# Reading a nanobody's interface with an EFTu-like domain, edit by edit

The surface covered by this nanobody combined beta strands with the loops beside them, mixing histidines and other polar groups with aromatic and aliphatic side chains. It belonged to the target, a translation elongation factor EFTu-like domain-containing protein.

Target sequence: MESWEEEIGQVDHFYSHAHIAGIWLKNGKLKLGDRVHIKGHTTDFEETVTSMQVEHMDVREAKPGMHVGIPVHDKVREHDRVFIIHQ

Starting nanobody: EVQLVESGGGLVQAGGSLRLSCAASGFISGSSWGYWYRQAPGKQRVVVASIRGGGVTTYSNSVKGRFTISRDNAKNTVYLQMNSLKPEDTAVYYCARVLVSWFGADEHWGQGTQVTVSS

Structure prediction before any mutation:
């Protein structure tokens, strides 16, 4: 089984107290349970999407054009690229 | 306008337990994510535990297996059950409630409650 990555958006904010990545979904959608790969100049890690919020609401799916907040285990930076990992 | 009020702190011997409560005065959405932080003397404030949508929880490595975060949405209250307490758990404990939007996060913070664990 081959995995591949699809770029779906970029980080537009990091909420450093709560460790939440704010992500602008440019072209792809994101669902609970998805694996994402966040890559930037100082950033390179994978995260499973365990929770998401859009506009103060817990959601199970976020669509292109939305800004989504997800918890992350490490720091991210503005403009870090976000990829969904497909199996 | 929303105030979070922590209670349940105090002095306890090592090996003991405490239950912290964080009640909201006024309306805050049940969708808010709940957090407990602590700040030990001379240290930075750090996240201890979180509870998010669907009851998803996380814990710092130093408290896993000993602390449990929970909430009661009917009482608009978040709890931290602290068992097997150690002197290094001594800190001011703060609760927070967070909602995420396009332009930022709405954060509400409590005043803190002191927990002191004697050896």
């Amino acid at each position: 089984m081959e995995s591949w990555e699809e770029e779906i958006g970029q980080v537009d904010h990091f909420y450093s107290h709560a460790h939440i990545a704010g992500i602008w979904l440019k072209n792809g959608k994101l669902k609970l349970g998805d694996r994402v790969h966040i890559k930037g100049h100082t950033t390179d890690f994978e995260e499973t999407v365990t929770s998401m919020q859009v506009e103060h609401m817990d959601v199970r799916e976020a669509k292109p054009g939305m800004h989504v907040g997800i918890p992350v285990h490490d720091k991210v930076r503005e403009h870090d690229r976000v990829f969904i990992i497909h199996q | 306008e929303v105030q979070l009020v922590e209670s349940g702190g105090g002095l306890v011997q090592a090996g003991g337990s405490l239950r912290l409560s964080c009640a909201a005065s006024g309306f805050i959405s049940g969708s808010s994510w709940g957090y407990w932080y602590r700040q030990a003397p001379g240290k930075q404030r750090v996240v201890v535990a979180s509870i998010r949508g669907g009851g998803v929880t996380t814990y710092s490595n130093s408290v896993k297996g000993r602390f449990t975060i929970s909430r009661d949405n009917a009482k608009n209250t978040v709890y931290l059950q602290m068992n097997s307490l150690k002197p290094e758990d001594t800190a001011v404990y703060y609760c927070a409630r967070v909602l995420v939007s396009w332009f930022g996060a709405d954060e509400h913070w409590g005043q803190g409650t002191q927990v002191t664990v004697s050896s």

Residues are numbered sequentially along each chain, not by an antibody scheme. At the start, the nanobody's first two binding loops, CDR1 and CDR2, sat around the target's Ser51 and Pro71. The third, CDR3, lay against the target's Tyr15 and His56, while the framework met target His17.

All structures and binding outcomes here were computed, not measured. Each step edited the working design, meaning the best variant so far, and was compared with it.

## 1. W102G

Trp102 in CDR3 rested against the target's His67, and its backbone hydrogen-bonded to target Glu55. With glycine there, the nanobody was predicted to bind more tightly and became the working design.

Gly102 only grazed His67, but new hydrogen bonds joined the binder's Gly104 backbone to target Tyr15, and framework Tyr37 to the backbone of target Ala18. Glycine's flexibility may have let the loop settle more comfortably.

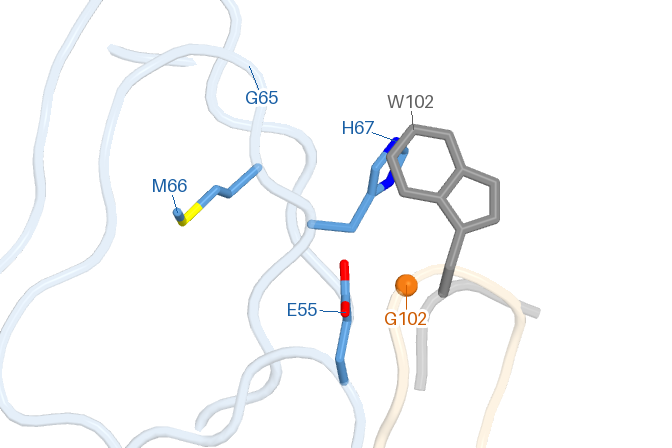
W102G near target Glu55 and His67, with the old side chain in gray, the new residue in orange and the target's residues in blue. The close-ups each come from a single predicted structure, whose polar contacts are dashed; the text goes by what most predictions agree on, which may be fewer bonds.

## 2. G102P

Proline replaced the binder's Gly102, which had made only faint contact with target His67. This variant was predicted to bind far more weakly, so glycine stayed.

No reliable bound structure emerged. Proline restricts the backbone and removes its amide hydrogen, either of which could have disrupted the shape of CDR3.

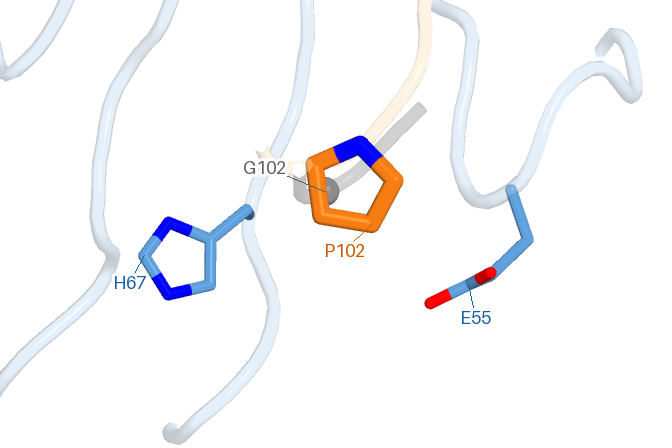
G102P beside the target's Glu55 and His67.

## 3. G104V and D106Q

Two CDR3 residues changed: Gly104, whose backbone bonded to target Tyr15, and Asp106, which by now only brushed target His56. The double variant was predicted to bind more weakly and was set aside.

Val104 kept the backbone bond and Gln106 leaned on His56, while the binder's Val100 and Phe103 gained contacts with Tyr15. However, its Tyr35 and Tyr37 lost their hydrogen bonds to the backbone of target Ala18. Those losses may have outweighed the gains, though neither edit could be singled out.

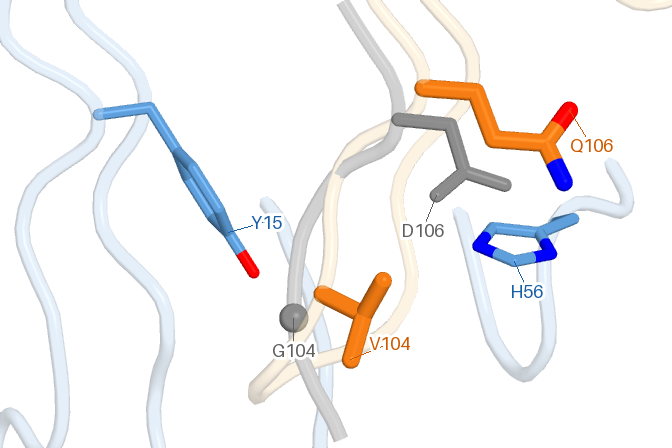
G104V and D106Q with the target's Tyr15 and His56.

## 4. W33R and L99Y

Trp33 in CDR1 lay across the target's Ile20, Ser51, Met52, Gln53 and Pro71 and hydrogen-bonded to its Asp58. Leu99 in CDR3 pressed against target His56. With arginine and tyrosine in their respective places, the nanobody was predicted to bind far more weakly, and both edits were dropped.

Its placement on the target was too uncertain to interpret. A flexible, charged arginine would probably be a poor substitute for a broad indole ring, but this step could not separate the edits.

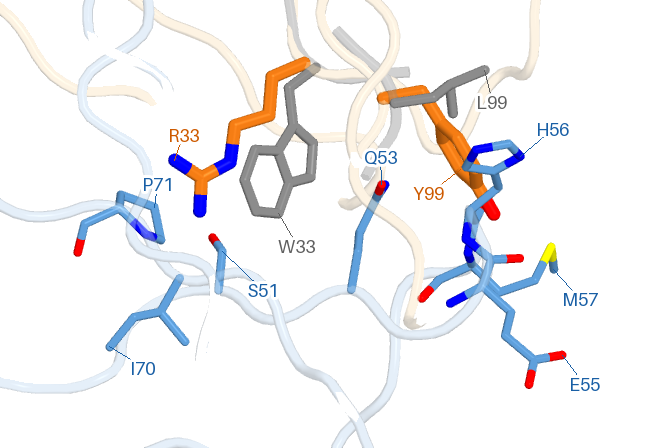
W33R and L99Y laid onto the earlier design's pose, near target Ser51, Gln53, His56 and Pro71.

## 5. L99Y

The binder's Leu99, lying against target His56, now became tyrosine on its own. The result was predicted to bind more weakly and was not kept.

Tyr99 still rested on His56, so the contacts did not explain the decline, although the ring may have been too bulky. The smaller penalty than in step 4 suggested that W33R had done additional harm there.

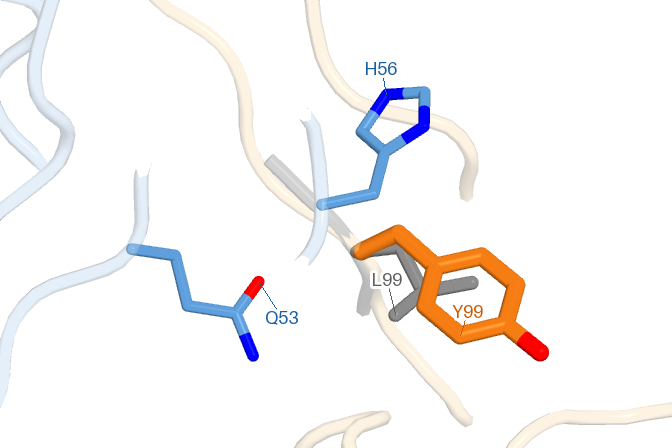
L99Y next to the target's Gln53 and His56.

## 6. L99S

Serine was next to replace Leu99 and its nonpolar contact with target His56. Predicted to bind more tightly, this variant became the working design.

Ser99 stayed against His56 and added a hydrogen bond to it. The binder's Ser31, Val100 and Asp106 also settled against target Met57, Tyr15 and His56, respectively, although framework Tyr37 lost its bond to target Ala18. A small hydroxyl-bearing side chain probably suited the polar imidazole while letting its neighbors approach.

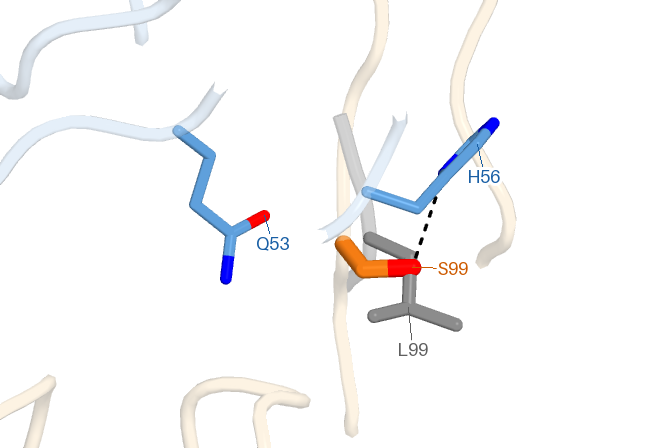
L99S next to the target's Gln53 and His56.

## 7. G53R and D106S

Gly53 in CDR2 had scarcely reached the target's Ser51 and Asp58, while Asp106 in CDR3 sat against target His56. Changing them to arginine and serine gave a nanobody predicted to bind more weakly, and the working design stood.

Arg53 lay against Asp58, whereas Ser106 nearly lost touch with His56. In the framework, Tyr37 regained its bond to target Ala18 and Val47 met target His19. Either lost glycine flexibility or reduced contact with His56 could have been responsible. Bringing opposite charges together did not ensure a gain.

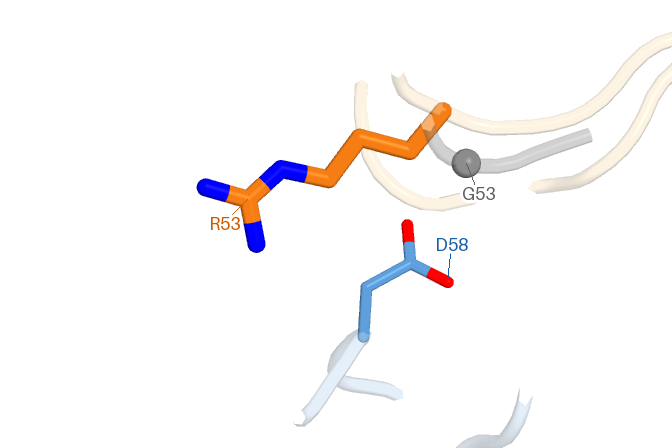
G53R beside the target's Asp58.

## 8. G102N

Asparagine took the place of the binder's Gly102, at the fringe of target His67. The variant was predicted to bind more weakly, and glycine was retained.

Asn102 made fuller contact with His67, as tryptophan had. Since glycine outranked tryptophan, proline and asparagine, backbone freedom seemed to matter more here than touching that histidine.

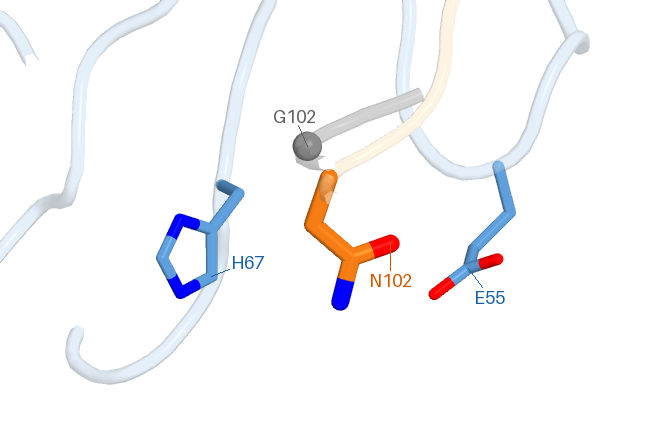
G102N with the target's Glu55 and His67.

## 9. G54F and E107Q

Gly54 in CDR2 had no consistent partner, and Glu107 in CDR3 only skimmed target His17. With phenylalanine and glutamine installed, the nanobody was predicted to bind more tightly, and both edits entered the working design.

Phe54 spread over the target's Leu32, Asp58, Val59 and Arg60, while Gln107 lightly touched its Tyr15 and His17. An aromatic ring suits aliphatic side chains and the long flank of an arginine, making this added contact a plausible explanation. Removing the charge at position 107 could also have contributed, as neither edit was tested alone.

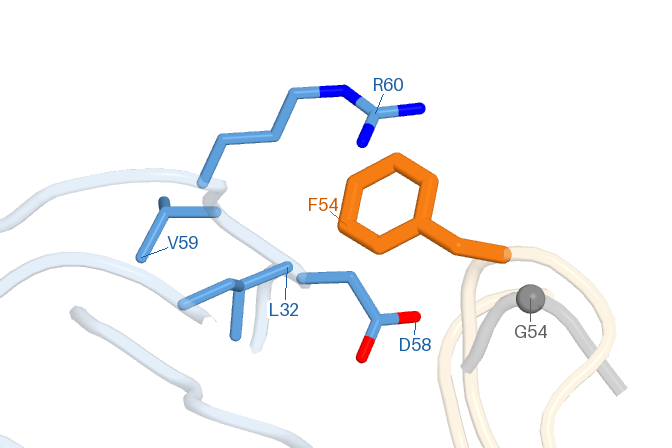
G54F among the target's Leu32, Asp58, Val59 and Arg60.

## 10. S31T and D106S

Ser31 in CDR1 touched target Met57 and bonded through its backbone to target Gln53. The binder's Asp106 rested on target His56. After both were edited, predicted binding was about the same, and the working design was left alone.

Thr31 kept serine's contacts and added a hydrogen bond to the His56 backbone, while Ser106 hardly reached that residue. The edits may both have been neutral, or their effects may have cancelled.

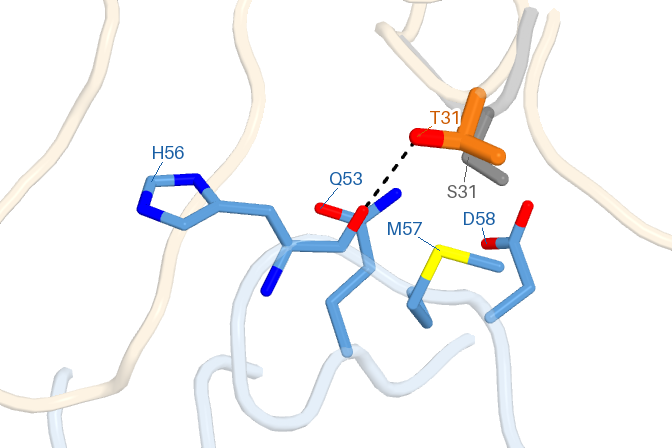
S31T near the target's Gln53, His56, Met57 and Asp58.

## 11. F54L and V56I

Both edits fell in CDR2, where Phe54 covered the target's Leu32, Asp58, Val59 and Arg60, and Val56 grazed its Thr50 and Ser51. The variant was predicted to bind more weakly and was discarded.

Leu54 managed only glancing contact with Leu32 and Arg60, and Ile56 remained as peripheral as valine. Loss of the ring's broad surface was the likelier cause, though it was not isolated.

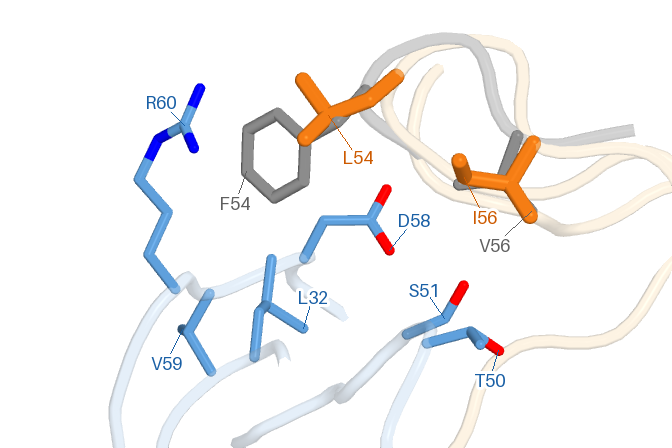
F54L and V56I with target Leu32, Thr50, Ser51 and Arg60.

## 12. R52Q

Arg52 in CDR2 hydrogen-bonded to the target's Thr50 and Ser51 and lay along its Ser51 and Pro71. The glutamine version was predicted to bind more weakly, so arginine remained.

Gln52 preserved the hydrogen bonds but no longer rested on Pro71. Arginine's length, and perhaps its charge, apparently supplied something those bonds alone did not.

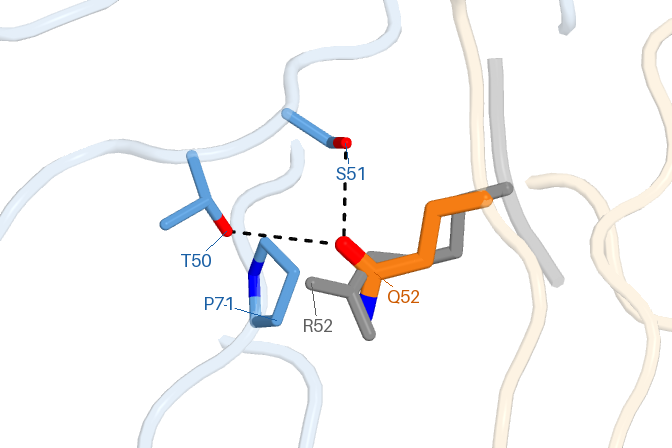
R52Q beside the target's Thr50, Ser51 and Pro71.

## 13. S99N and S101Y

In CDR3, Ser99 touched and hydrogen-bonded to target His56, while Ser101 nestled against target Glu55 and His56. Enlarging them to asparagine and tyrosine produced a variant predicted to bind more weakly. Both serines stayed.

Asn99 bonded to target Gln53 and the His56 backbone, and Tyr101 kept serine's partners. The binder's Val98 met target Ile20 and its Asp106 bonded to His56, but its Val100 came away from target Tyr15. The extra bulk may have shifted the loop at a cost the new bonds could not repay.

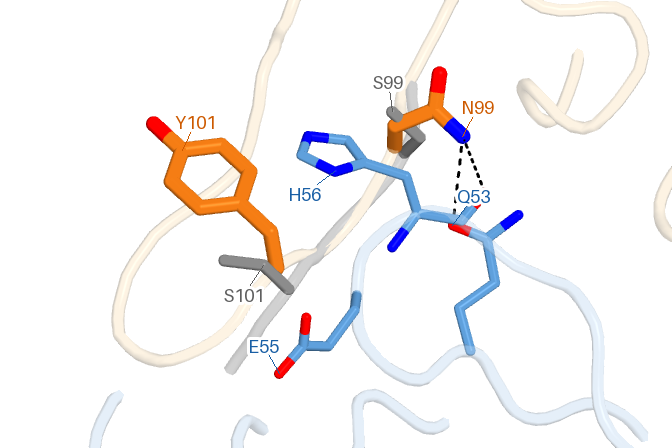
S99N and S101Y around the target's Gln53, Glu55 and His56.

## 14. F54V and D106P

Valine replaced the binder's Phe54, which covered the patch around target Leu32 and Arg60, and proline replaced Asp106, which adjoined target His56. This combination was predicted to bind far more weakly and went no further.

There was no dependable complex to inspect. Valine may have been too short for the patch, proline may have distorted CDR3, or both.

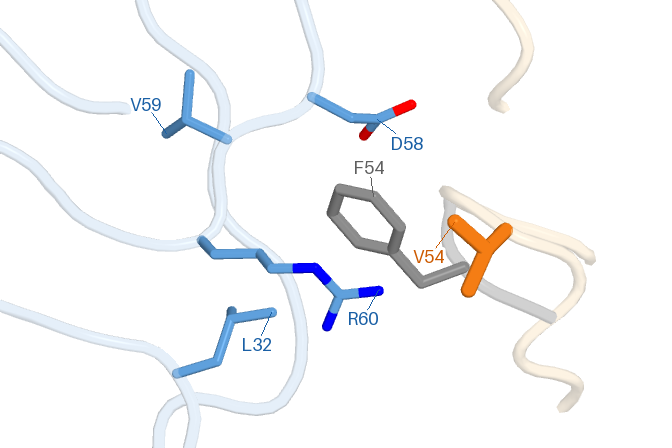
F54V laid onto the earlier design's pose, with target Leu32, Asp58, Val59 and Arg60.

## 15. R52S

The binder's Arg52, in contact with target Thr50, Ser51 and Pro71, became serine. With this single edit, the nanobody was predicted to bind far more weakly, leaving the working design unchanged.

Ser52 retained only hydrogen bonding to Ser51. The order of arginine, then glutamine, then serine suggested that reach mattered, since each shortening gave up more of the target's surface.

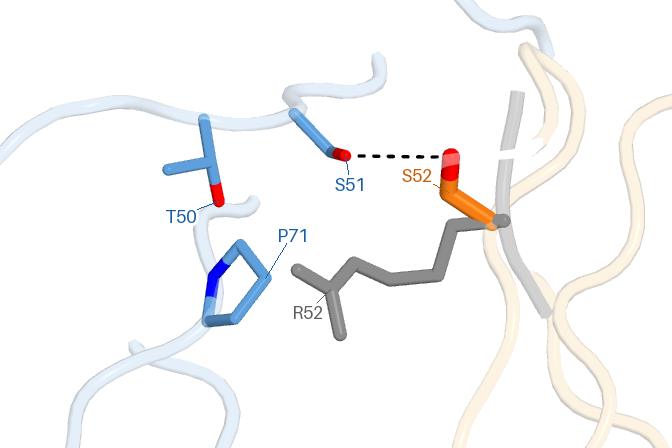
R52S beside the target's Thr50, Ser51 and Pro71.

## 16. S31N

Asparagine replaced Ser31 in CDR1, which touched target Met57 and made a backbone bond to target Gln53. The variant was predicted to bind about as tightly as the working design and was not adopted.

Asn31 kept those contacts and bonded to the backbone of target Asp58. As with threonine, the added bond may have merely replaced one to water.

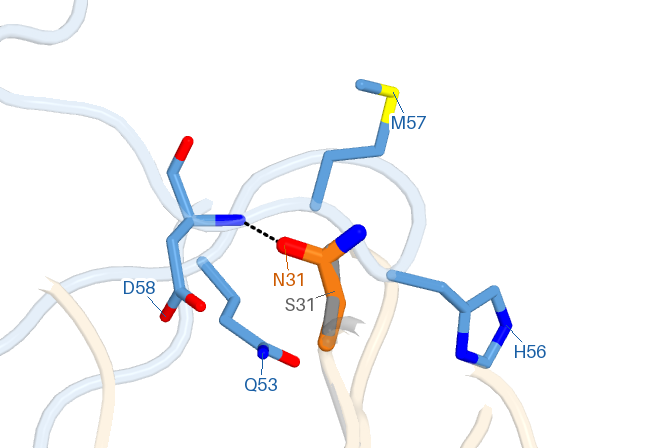
S31N near the target's Gln53, His56, Met57 and Asp58.

## 17. W33V and F54Y

The binder's Trp33, spread between target Ile20, Pro71 and Asp58, became valine. Its Phe54, on the patch around target Leu32, became tyrosine. The resulting nanobody was predicted to bind far more weakly, and neither edit was kept.

No trustworthy binding arrangement was found. Valine could supply neither the indole's area nor its hydrogen bond, which made W33V the stronger suspect, but tyrosine's added hydroxyl could not be cleared.

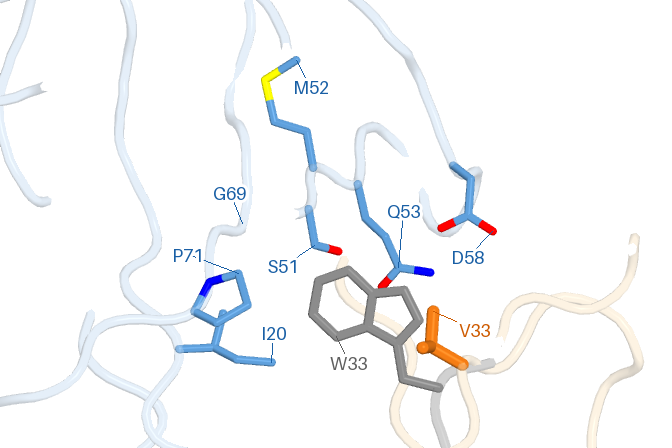
W33V among the target's Ile20, Ser51, Met52, Gln53, Asp58 and Pro71.

## What this target wants from a binder

The best design was the one from step 9, carrying L99S, W102G, G54F and E107Q. It was predicted to bind far more tightly than the start, with a confidently modelled interface.

Final nanobody: EVQLVESGGGLVQAGGSLRLSCAASGFISGSSWGYWYRQAPGKQRVVVASIRGFGVTTYSNSVKGRFTISRDNAKNTVYLQMNSLKPEDTAVYYCARVSVSGFGADQHWGQGTQVTVSS

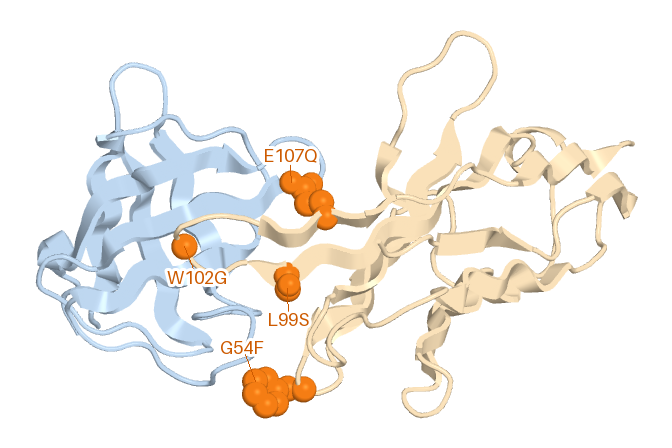
The whole final complex, with the target in pale blue, the binder in pale orange and side chains that differ from the start as orange spheres.

The predictions favored large side chains at the main CDR1 and CDR2 contacts. Trp33 covered the surface around target Ile20 and Pro71, the long Arg52 spanned target Thr50, Ser51 and Pro71, and Phe54 lay on the patch around target Leu32 and Arg60. The evidence was cleanest for Arg52, because positions 33 and 54 changed only alongside other edits.

In CDR3, they favored a small hydrogen-bonding serine at 99, facing target His56, and a flexible glycine at 102. The binder's Val100, never edited, rested on target Tyr15, Ile20 and Gly69 and made backbone bonds to target Gln53 and His56. Position 31 in CDR1 appeared tolerant of small polar residues.

The predictions argued against shortening Arg52, placing tyrosine at 99 or putting proline at 102, and, less directly, against giving up the aromatic rings at 33 and 54. Extra hydrogen bonds alone were a poor guide. The favored binder paired broad side-chain coverage from CDR1 and CDR2 with small residues that seemed to let CDR3 sit close.